Single-residue replacements in a minibinder against a Gemmiger helix-turn-helix protein

The target was a sigma factor-like helix-turn-helix DNA-binding protein from Gemmiger.

Target sequence: MDRTQREQTEEKIQWLSRYRKALRRQQLLAMDLEQARGMVLCHAPAVDGMPRASGHSDRTGRAAERLMRAETRCAAAAADTHRIRSEVQWSISTVFDPTQRELLRRRYLLGQTLTEISEQMHLEYRWVRRLHRKAVLRAVTELPPAS

Starting binder sequence: SKILKILKKIEKIVKKYIKNKKILKEAIKELKEKKKEVKKPNFDKKEGKKLIKEILRLSLNVVIKSGLSNEKIDKFFDEVYEEIFKLKAEVEKL

Here is the predicted structure of the unmutated complex.
Amino acid sequence: MDRTQREQTEEKIQWLSRYRKALRRQQLLAMDLEQARGMVLCHAPAVDGMPRASGHSDRTGRAAERLMRAETRCAAAAADTHRIRSEVQWSISTVFDPTQRELLRRRYLLGQTLTEISEQMHLEYRWVRRLHRKAVLRAVTELPPAS
Amino acid sequence: SKILKILKKIEKIVKKYIKNKKILKEAIKELKEKKKEVKKPNFDKKEGKKLIKEILRLSLNVVIKSGLSNEKIDKFFDEVYEEIFKLKAEVEKL
């Protein structure tokens, strides 16, 4: 009875949560990028004037490669995040009720907690919990097939 | 017909937001085909429900391909879905 609907609700919550998860992954990759930029600065050609054989060239080359990979991963993550946000917004838009749509936007795009939503929308917390469950079940979380 | 007016409005909304010429051309072509189908005398509630699904698909596809900002995506969906809900109401009358 309620187990199947509870499982469907959890699956839809996981699907709708993809945007905030993608943002967090993007933030982590941005931190990796900043670390990679710092490594390039630390491995710039030495100013001490002492030649180094292949060791110096290998370290500079490896730092440059790490930087390029970090840049590529960040760009890919940004594109993924933008696509996922479009999909989540599309799903939210399938919900007819404007109050339910606003709740879903606050929850799954803005990342507000149900407590924050209760405060911001001036709704009683238990009502917000019930609206959230209804809104999640009504959102279409299956992408339309290609024609 | 009211359904045809809704499709014309959706076309205007797509033109307003979608600037990529290739994406726009493809979307307009699809919408023109749907307008032709709506004009056929055999257009019924079953065909209307199919149209709604096709407009839902089109709205997502143009946004994903277009590279719009998040702000423009949100405004686009707000405007299009207002028309989609009207479309659903009109299809129920068939």
């Amino acid at each position: 009875m309620d187990r199947t609907q509870r499982e469907q609700t959890e699956e839809k919550i996981q699907w709708l949560s993809r945007y905030r998860k993608a943002l967090r992954r993007q933030q982590l990759l941005a931190m990796d990028l900043e670390q990679a930029r710092g490594m390039v600065l630390c491995h710039a050609p030495a100013v001490d004037g002492m030649p180094r054989a292949s060791g110096h060239s290998d370290r500079t080359g490896r730092a440059a490669e790490r930087l390029m990979r970090a840049e590529t991963r960040c760009a890919a993550a940004a594109a993924d995040t933008h696509r996922i946000r479009s999909e989540v917004q599309w799903s939210i838009s399938t919900v007819f009720d404007p109050t339910q749509r606003e709740l879903l936007r606050r929850r799954y795009l803005l990342g507000q907690t149900l407590t924050e939503i209760s405060e911001q929308m001036h709704l009683e917390y238990r009502w917000v919990r019930r609206l959230h469950r209804k809104a999640v079940l009504r959102a279409v979380t299956e992408l339309p097939p290609a024609s | 017909s009211k359904i045809l007016k809704i499709l014309k409005k959706i076309e205007k909304i797509v033109k307003k937001y979608i600037k990529n010429k290739k994406i726009l051309k493809e979307a307009i072509k699809e919408l023109k085909e749907k307008k032709k189908e709506v004009k056929k005398p055999n257009f019924d509630k079953k065909e209307g429900k199919k149209l709604i699904k096709e407009i839902l698909r089109l709205s997502l596809n143009v946004v994903i391909k277009s590279g719009l900002s998040n702000e423009k995506i949100d405004k686009f969906f707000d405007e299009v879905y207002e028309e989609i809900f009207k479309l659903k109401a009109e299809v129920e009358k068939l």

All structures and changes in binding described here were predicted by computation, and none was measured.

1. The replacement D74L removed an aspartate in the binder's fourth helix that formed a salt bridge with target R85 and touched target Q89. The variant ranked far worse than the starting design, which remained the parent sequence. No reliable bound arrangement was obtained, so the contacts of the leucine could not be assessed. A likely cause was the loss of the charge pair, with a nonpolar side chain left facing two polar ones.

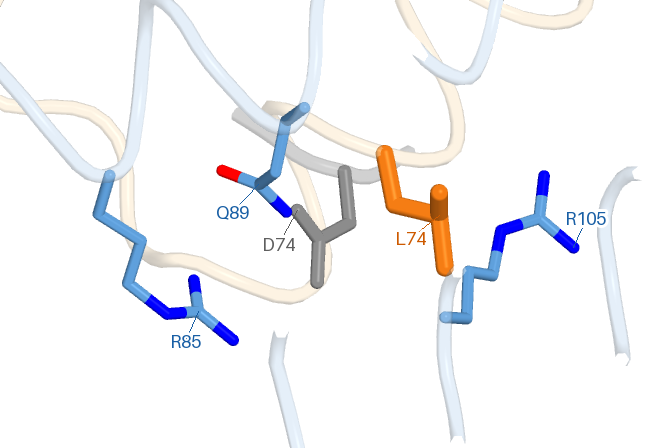
Binder replacement D74L, with the old side chain in gray, the new one in orange and target residues R85, Q89 and R105 in blue. Only one of the repeated predictions is pictured each time, with dashes for its possible hydrogen bonds; the discussion ignores those that don't recur across predictions.

2. In the same helix, F77Y added a hydroxyl to a binder ring that lay against target Q89 and W90. The predicted effect was negative. The tyrosine kept both contacts and formed a hydrogen bond to the backbone of target S86. Binder S59 also gained a hydrogen bond to target W90, while binder L60 and F85 reached target L143 and T94, respectively. These gains did not explain the result, although burying a hydroxyl can cost more in lost hydration than a new bond returns.

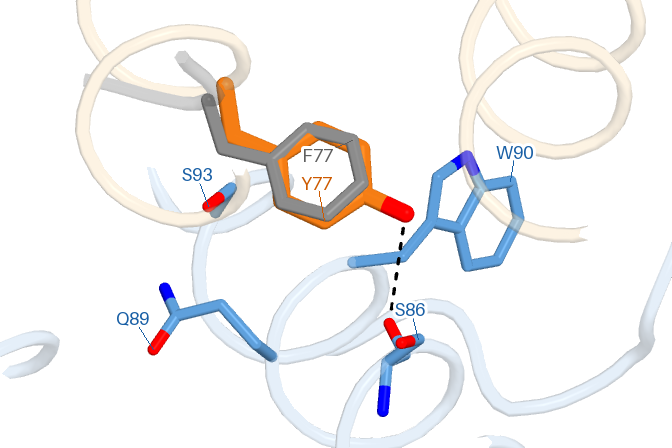
Binder replacement F77Y beside target S86, Q89, W90 and S93.

3. L56Q placed a glutamine in the binder's third helix, where the leucine had made a hydrogen bond to target W90 through its backbone. This variant ranked better and became the parent sequence. The glutamine contacted target P144 instead, and the adjacent binder R57 formed hydrogen bonds to the backbone of target P144 and P145. Binder D78 gained a hydrogen bond to target S93, while the backbone of binder L68 lost one to target H82. A polar side chain may have suited the edge of the target's C-terminal tail better than leucine did.

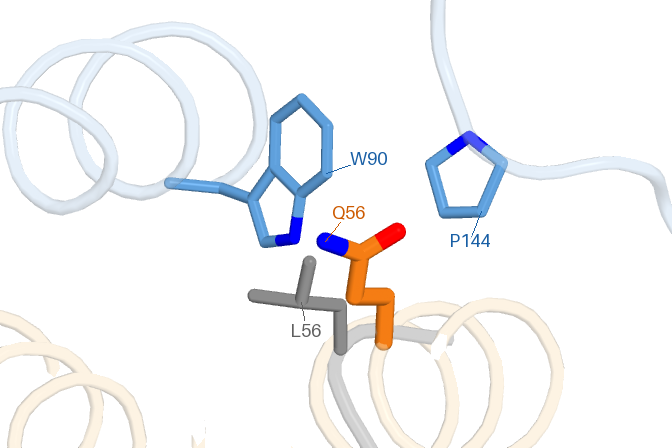
Binder replacement L56Q with target W90 and P144.

4. Binder L60, one turn further along, touched target E87, W90 and P144 and was changed to arginine. L60R was predicted to destabilize the complex. The arginine lay against target W90 and L143, but lost E87 and P144 and made no salt bridge. Binder R57 lost its hydrogen bonds to the tail, although the bond from binder L68 to target H82 returned. Despite the nearby glutamate, this site probably favored a compact hydrophobic group between the tryptophan and the proline.

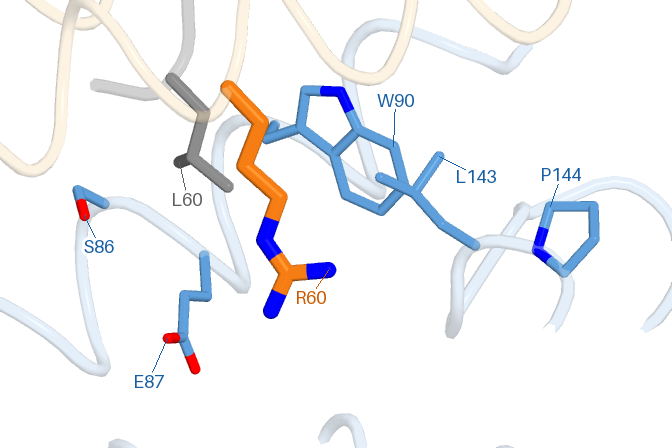
Binder replacement L60R among target S86, E87, W90, L143 and P144.

5. Y81H altered a tyrosine in the binder's fourth helix that contacted target W90, S93 and T94 and was hydrogen-bonded to W90. The ranking was essentially unchanged, and the parent sequence was retained. Histidine kept the same neighbors without the hydrogen bond. Elsewhere, binder K53 reached target P145, and the backbone of binder I64 bonded to target H82. The result suggested that a ring covering this patch mattered more than the tyrosine's hydrogen bond.

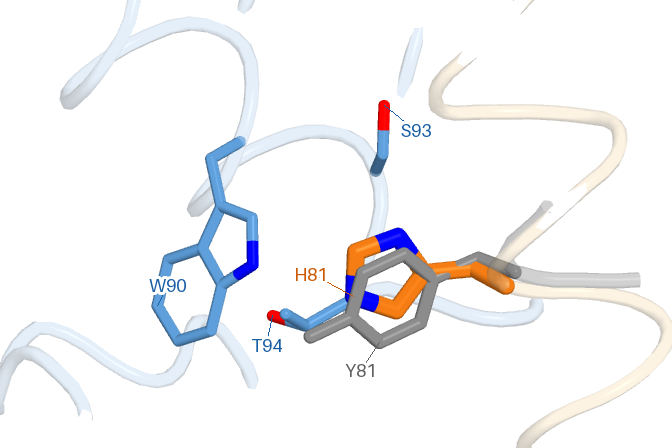
Binder replacement Y81H with target W90, S93 and T94.

6. With F77T, the binder ring resting on target Q89 and W90 gave way to a small, branched, polar side chain. The predicted effect was strongly negative. Threonine reached only Q89, and the complex also lost a hydrogen bond from binder R57 to target P145 and a salt bridge from binder D78 to target R101. Removing the aromatic surface next to the tryptophan was probably the main cost, and threonine's weak tendency to form helices may have added to it.

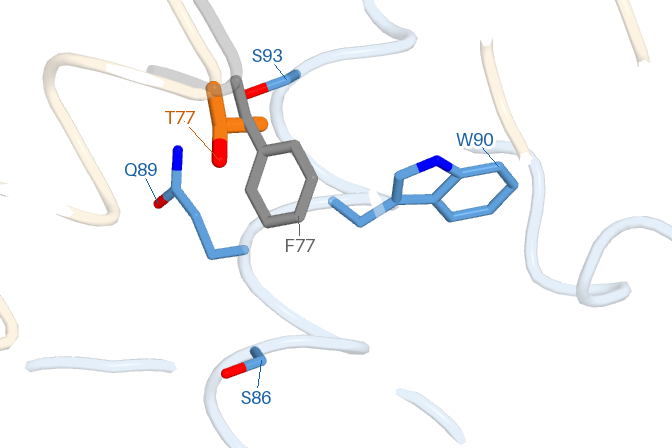
Binder replacement F77T beside target S86, Q89, W90 and S93.

7. Near the start of the binder's fourth helix, N70D introduced a negative charge where asparagine had touched target R85. The variant ranked worse than the parent sequence. The aspartate kept that contact and added a salt bridge to R85, so the contacts did not account for the decline. One possibility was that a second carboxylate added little to an arginine already paired with binder D74, while bringing like charges together on successive turns of the helix.

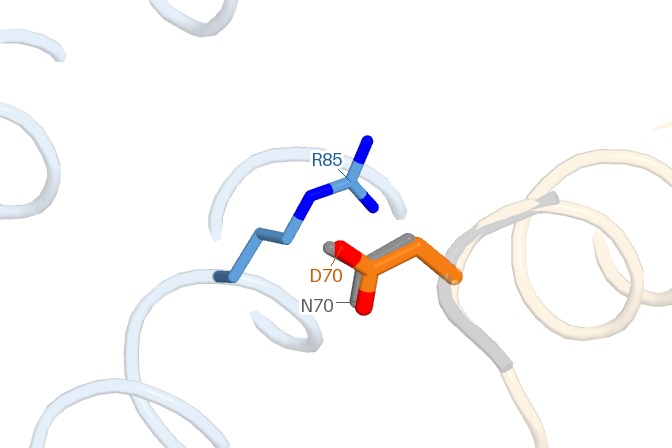
Binder replacement N70D next to target R85.

8. F85K substituted lysine for a phenylalanine of the binder's fourth helix that contacted target T94 and F96. Its predicted effect was neutral, and it was not carried forward. The lysine still touched F96 but not T94, and binder Y81 lost its interactions with target W90. New contacts joined binder K53, I64 and F77 to target P145, H82 and S86, respectively. These gains may have offset the losses, or the lysine's hydrocarbon stem may have stood in for part of the ring.

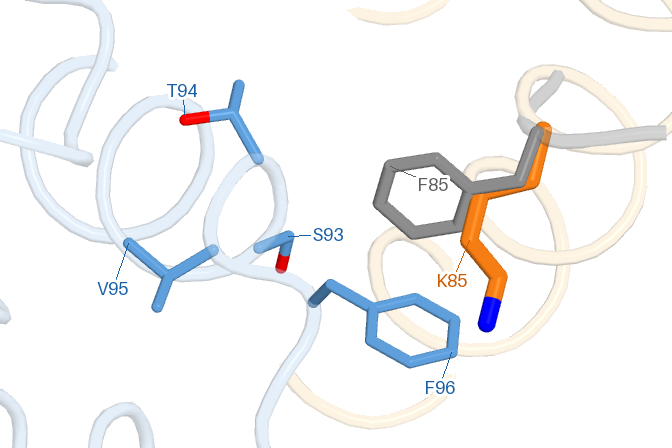
Binder replacement F85K with target S93, T94, V95 and F96.

9. F77Y was made again, now in the parent sequence carrying L56Q, where the phenylalanine still met target Q89 and W90. It was predicted to destabilize this complex as well. The tyrosine preserved both contacts but this time made no hydrogen bond to target S86. The bonds from binder R57 to the target's tail and from binder D78 to target S93 disappeared, while that from binder L68 to target H82 returned. A negative result in both backgrounds suggested that the site accommodated the hydroxyl poorly.

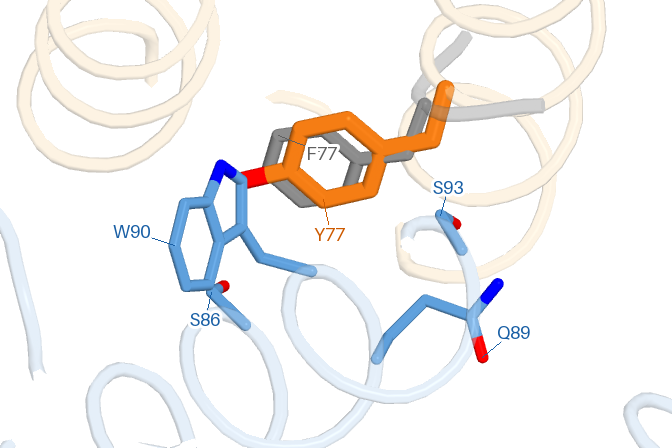
Binder replacement F77Y in the L56Q background, with target S86, Q89, W90 and S93.

10. In the third helix, I64L exchanged a binder isoleucine that touched target R83 for its isomer. The predicted effect was positive, and the replacement joined L56Q in the parent sequence. Leucine kept the contact with R83, and the backbone of binder L68 regained its hydrogen bond to target H82. Binder R57 lost its hydrogen bonds to target P144 and P145 and its contact with A146, so these appeared dispensable. The contacts gave no clear explanation, but leucine favors helices more than isoleucine does, and its shape may have let the following loop settle against the target.

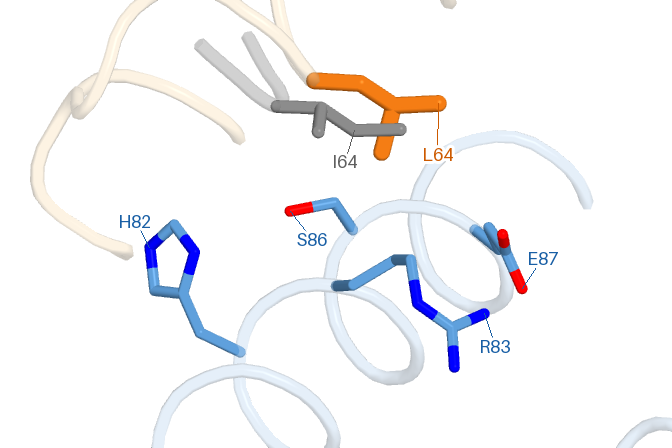
Binder replacement I64L near target H82, R83, S86 and E87.

11. D74S shortened and neutralized the binder aspartate that paired with target R85 and touched target Q89. This variant ranked worse. The serine formed a hydrogen bond to Q89, but the salt bridge was gone. Together with D74L, the result pointed to the negative charge as the useful feature here, with a small polar residue apparently less disruptive than a hydrophobic one.

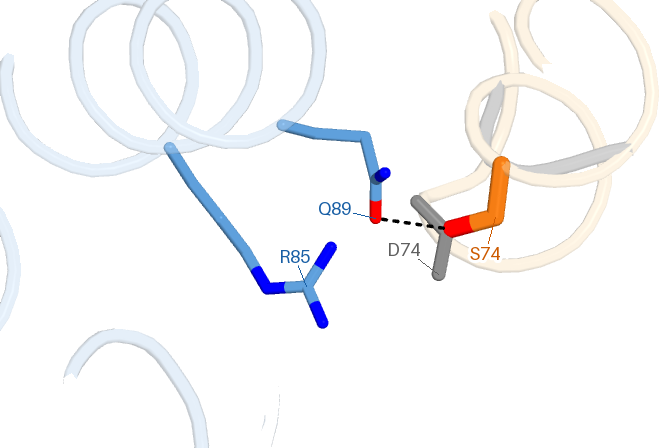
Binder replacement D74S with target R85 and Q89.

12. Y81D put a short acidic side chain in place of the binder tyrosine that covered target W90, S93 and T94. The replacement was predicted to destabilize the complex. The binder was modelled in a different pose, in which the aspartate formed a salt bridge with target R24. A carboxylate probably could not substitute for a ring on the original uncharged patch, and the new charge pair did not make up the loss.

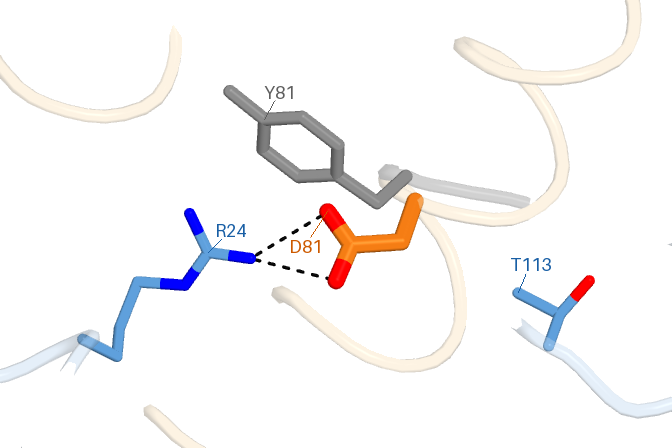
Binder replacement Y81D, with the old binder laid onto the new pose and target R24 and T113 drawn.

13. Binder L68, in the loop between the third and fourth helices, made a backbone hydrogen bond to target H82 and was changed to methionine. L68M ranked about level with the parent sequence and was not kept. The bond persisted, and binder F85 gained a contact with target V95. Because the interaction ran through the main chain, a side chain of similar size and character probably made little difference.

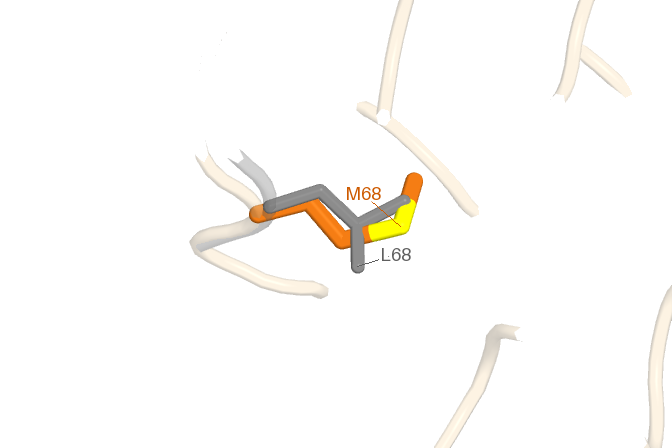
Binder replacement L68M, with no target residue near enough to be drawn.

14. Y81F removed the hydroxyl from the binder tyrosine that was hydrogen-bonded to target W90 and lay against W90, S93 and T94. It was predicted to stabilize the complex and was added to the parent sequence. Phenylalanine kept the same neighbors without the hydrogen bond, and binder F85 gained a contact with target V95. With histidine neutral and aspartate unfavorable, the position appeared to call for an aromatic ring, preferably a nonpolar one that is cheaper to remove from water.

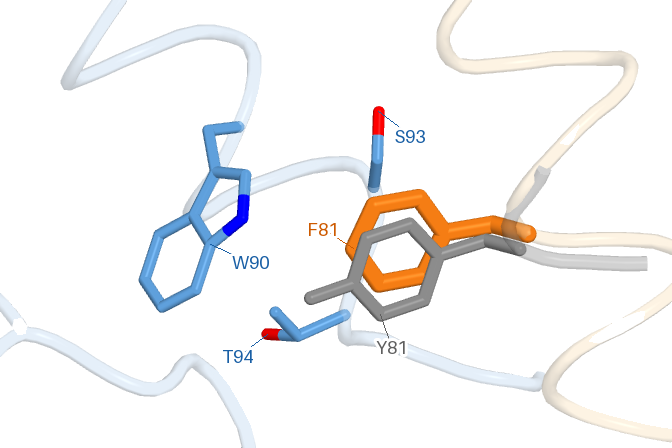
Binder replacement Y81F with target W90, S93 and T94.

15. S59Q lengthened a serine in the binder's third helix that formed a hydrogen bond to target W90. The variant ranked far worse. Glutamine touched the tryptophan without bonding to it, and the backbone hydrogen bond from binder Q56 to W90, present in this parent sequence, was also lost. New contacts from binder R57 to target S147 and from binder L60 to target L143 did not compensate. The larger side chain probably crowded the tryptophan away from its polar partners.

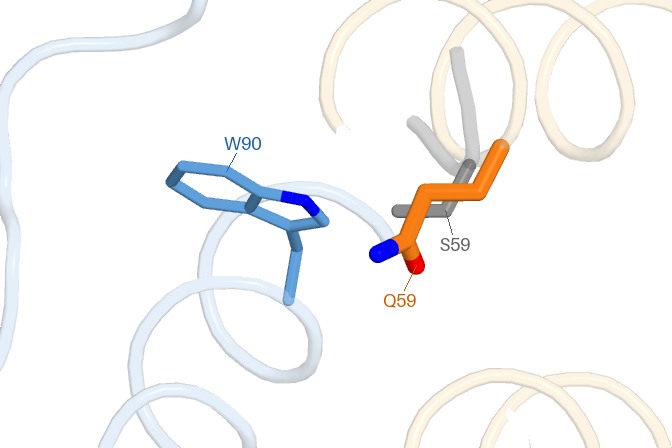
Binder replacement S59Q next to target W90.

16. R57I replaced an arginine in the same binder helix that rested against target P144 and P145. No appreciable change in binding was predicted, and the parent sequence kept its arginine. Isoleucine touched only P144. This suggested that neither the positive charge nor the reach to the second proline was essential, consistent with the harmless loss of the arginine's hydrogen bonds under I64L.

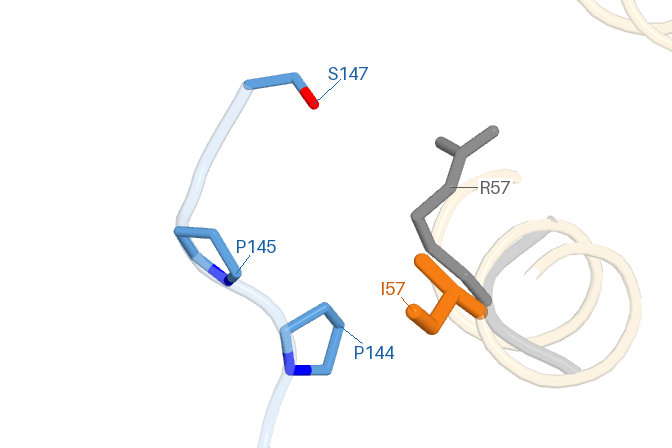
Binder replacement R57I with target P144, P145 and S147.

The best design carried L56Q, I64L and Y81F. It ranked far better than the starting design, and its interface was predicted with confidence.

Final binder sequence: SKILKILKKIEKIVKKYIKNKKILKEAIKELKEKKKEVKKPNFDKKEGKKLIKEIQRLSLNVVLKSGLSNEKIDKFFDEVFEEIFKLKAEVEKL

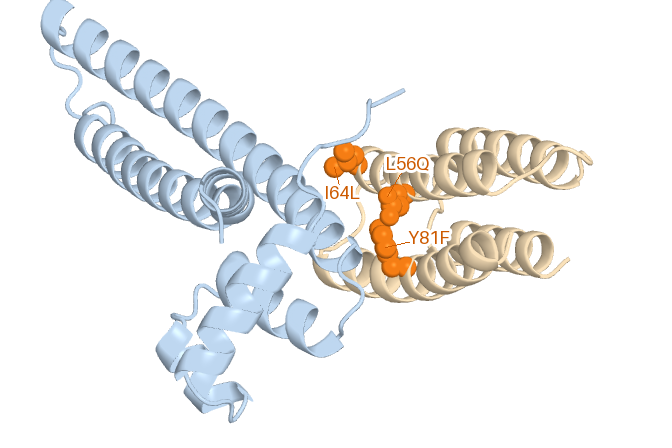
The final complex, with the target in pale blue, the binder in pale orange and the side chains that differ from the start as orange spheres.

The predictions favored a binder that surrounds target W90 with nonpolar side chains while leaving room for hydrogen bonds to it. Binder L60, F77 and F81 supplied the nonpolar surface, and binder S59 and the backbone of Q56 supplied the bonds. Phenylalanine was preferred to tyrosine at both 77 and 81, leucine to arginine at 60, and the small serine to glutamine at 59. The other main anchor was an acidic residue at binder position 74, paired with target R85, with a neutral asparagine preferred nearby at 70. Glutamine at binder position 56 and leucine at 64 were also favored, for less certain reasons, whereas positions 57, 68 and 85 each tolerated the one alternative tried.

The predictions argued most strongly against a hydrophobic residue at binder position 74, loss of the ring at 77 and added bulk at 59. They also disfavored a positive charge at 60 and a negative charge at 70 or 81. An additional hydrogen bond or salt bridge was not in itself a sign of better predicted binding, since several variants gained one and still ranked worse.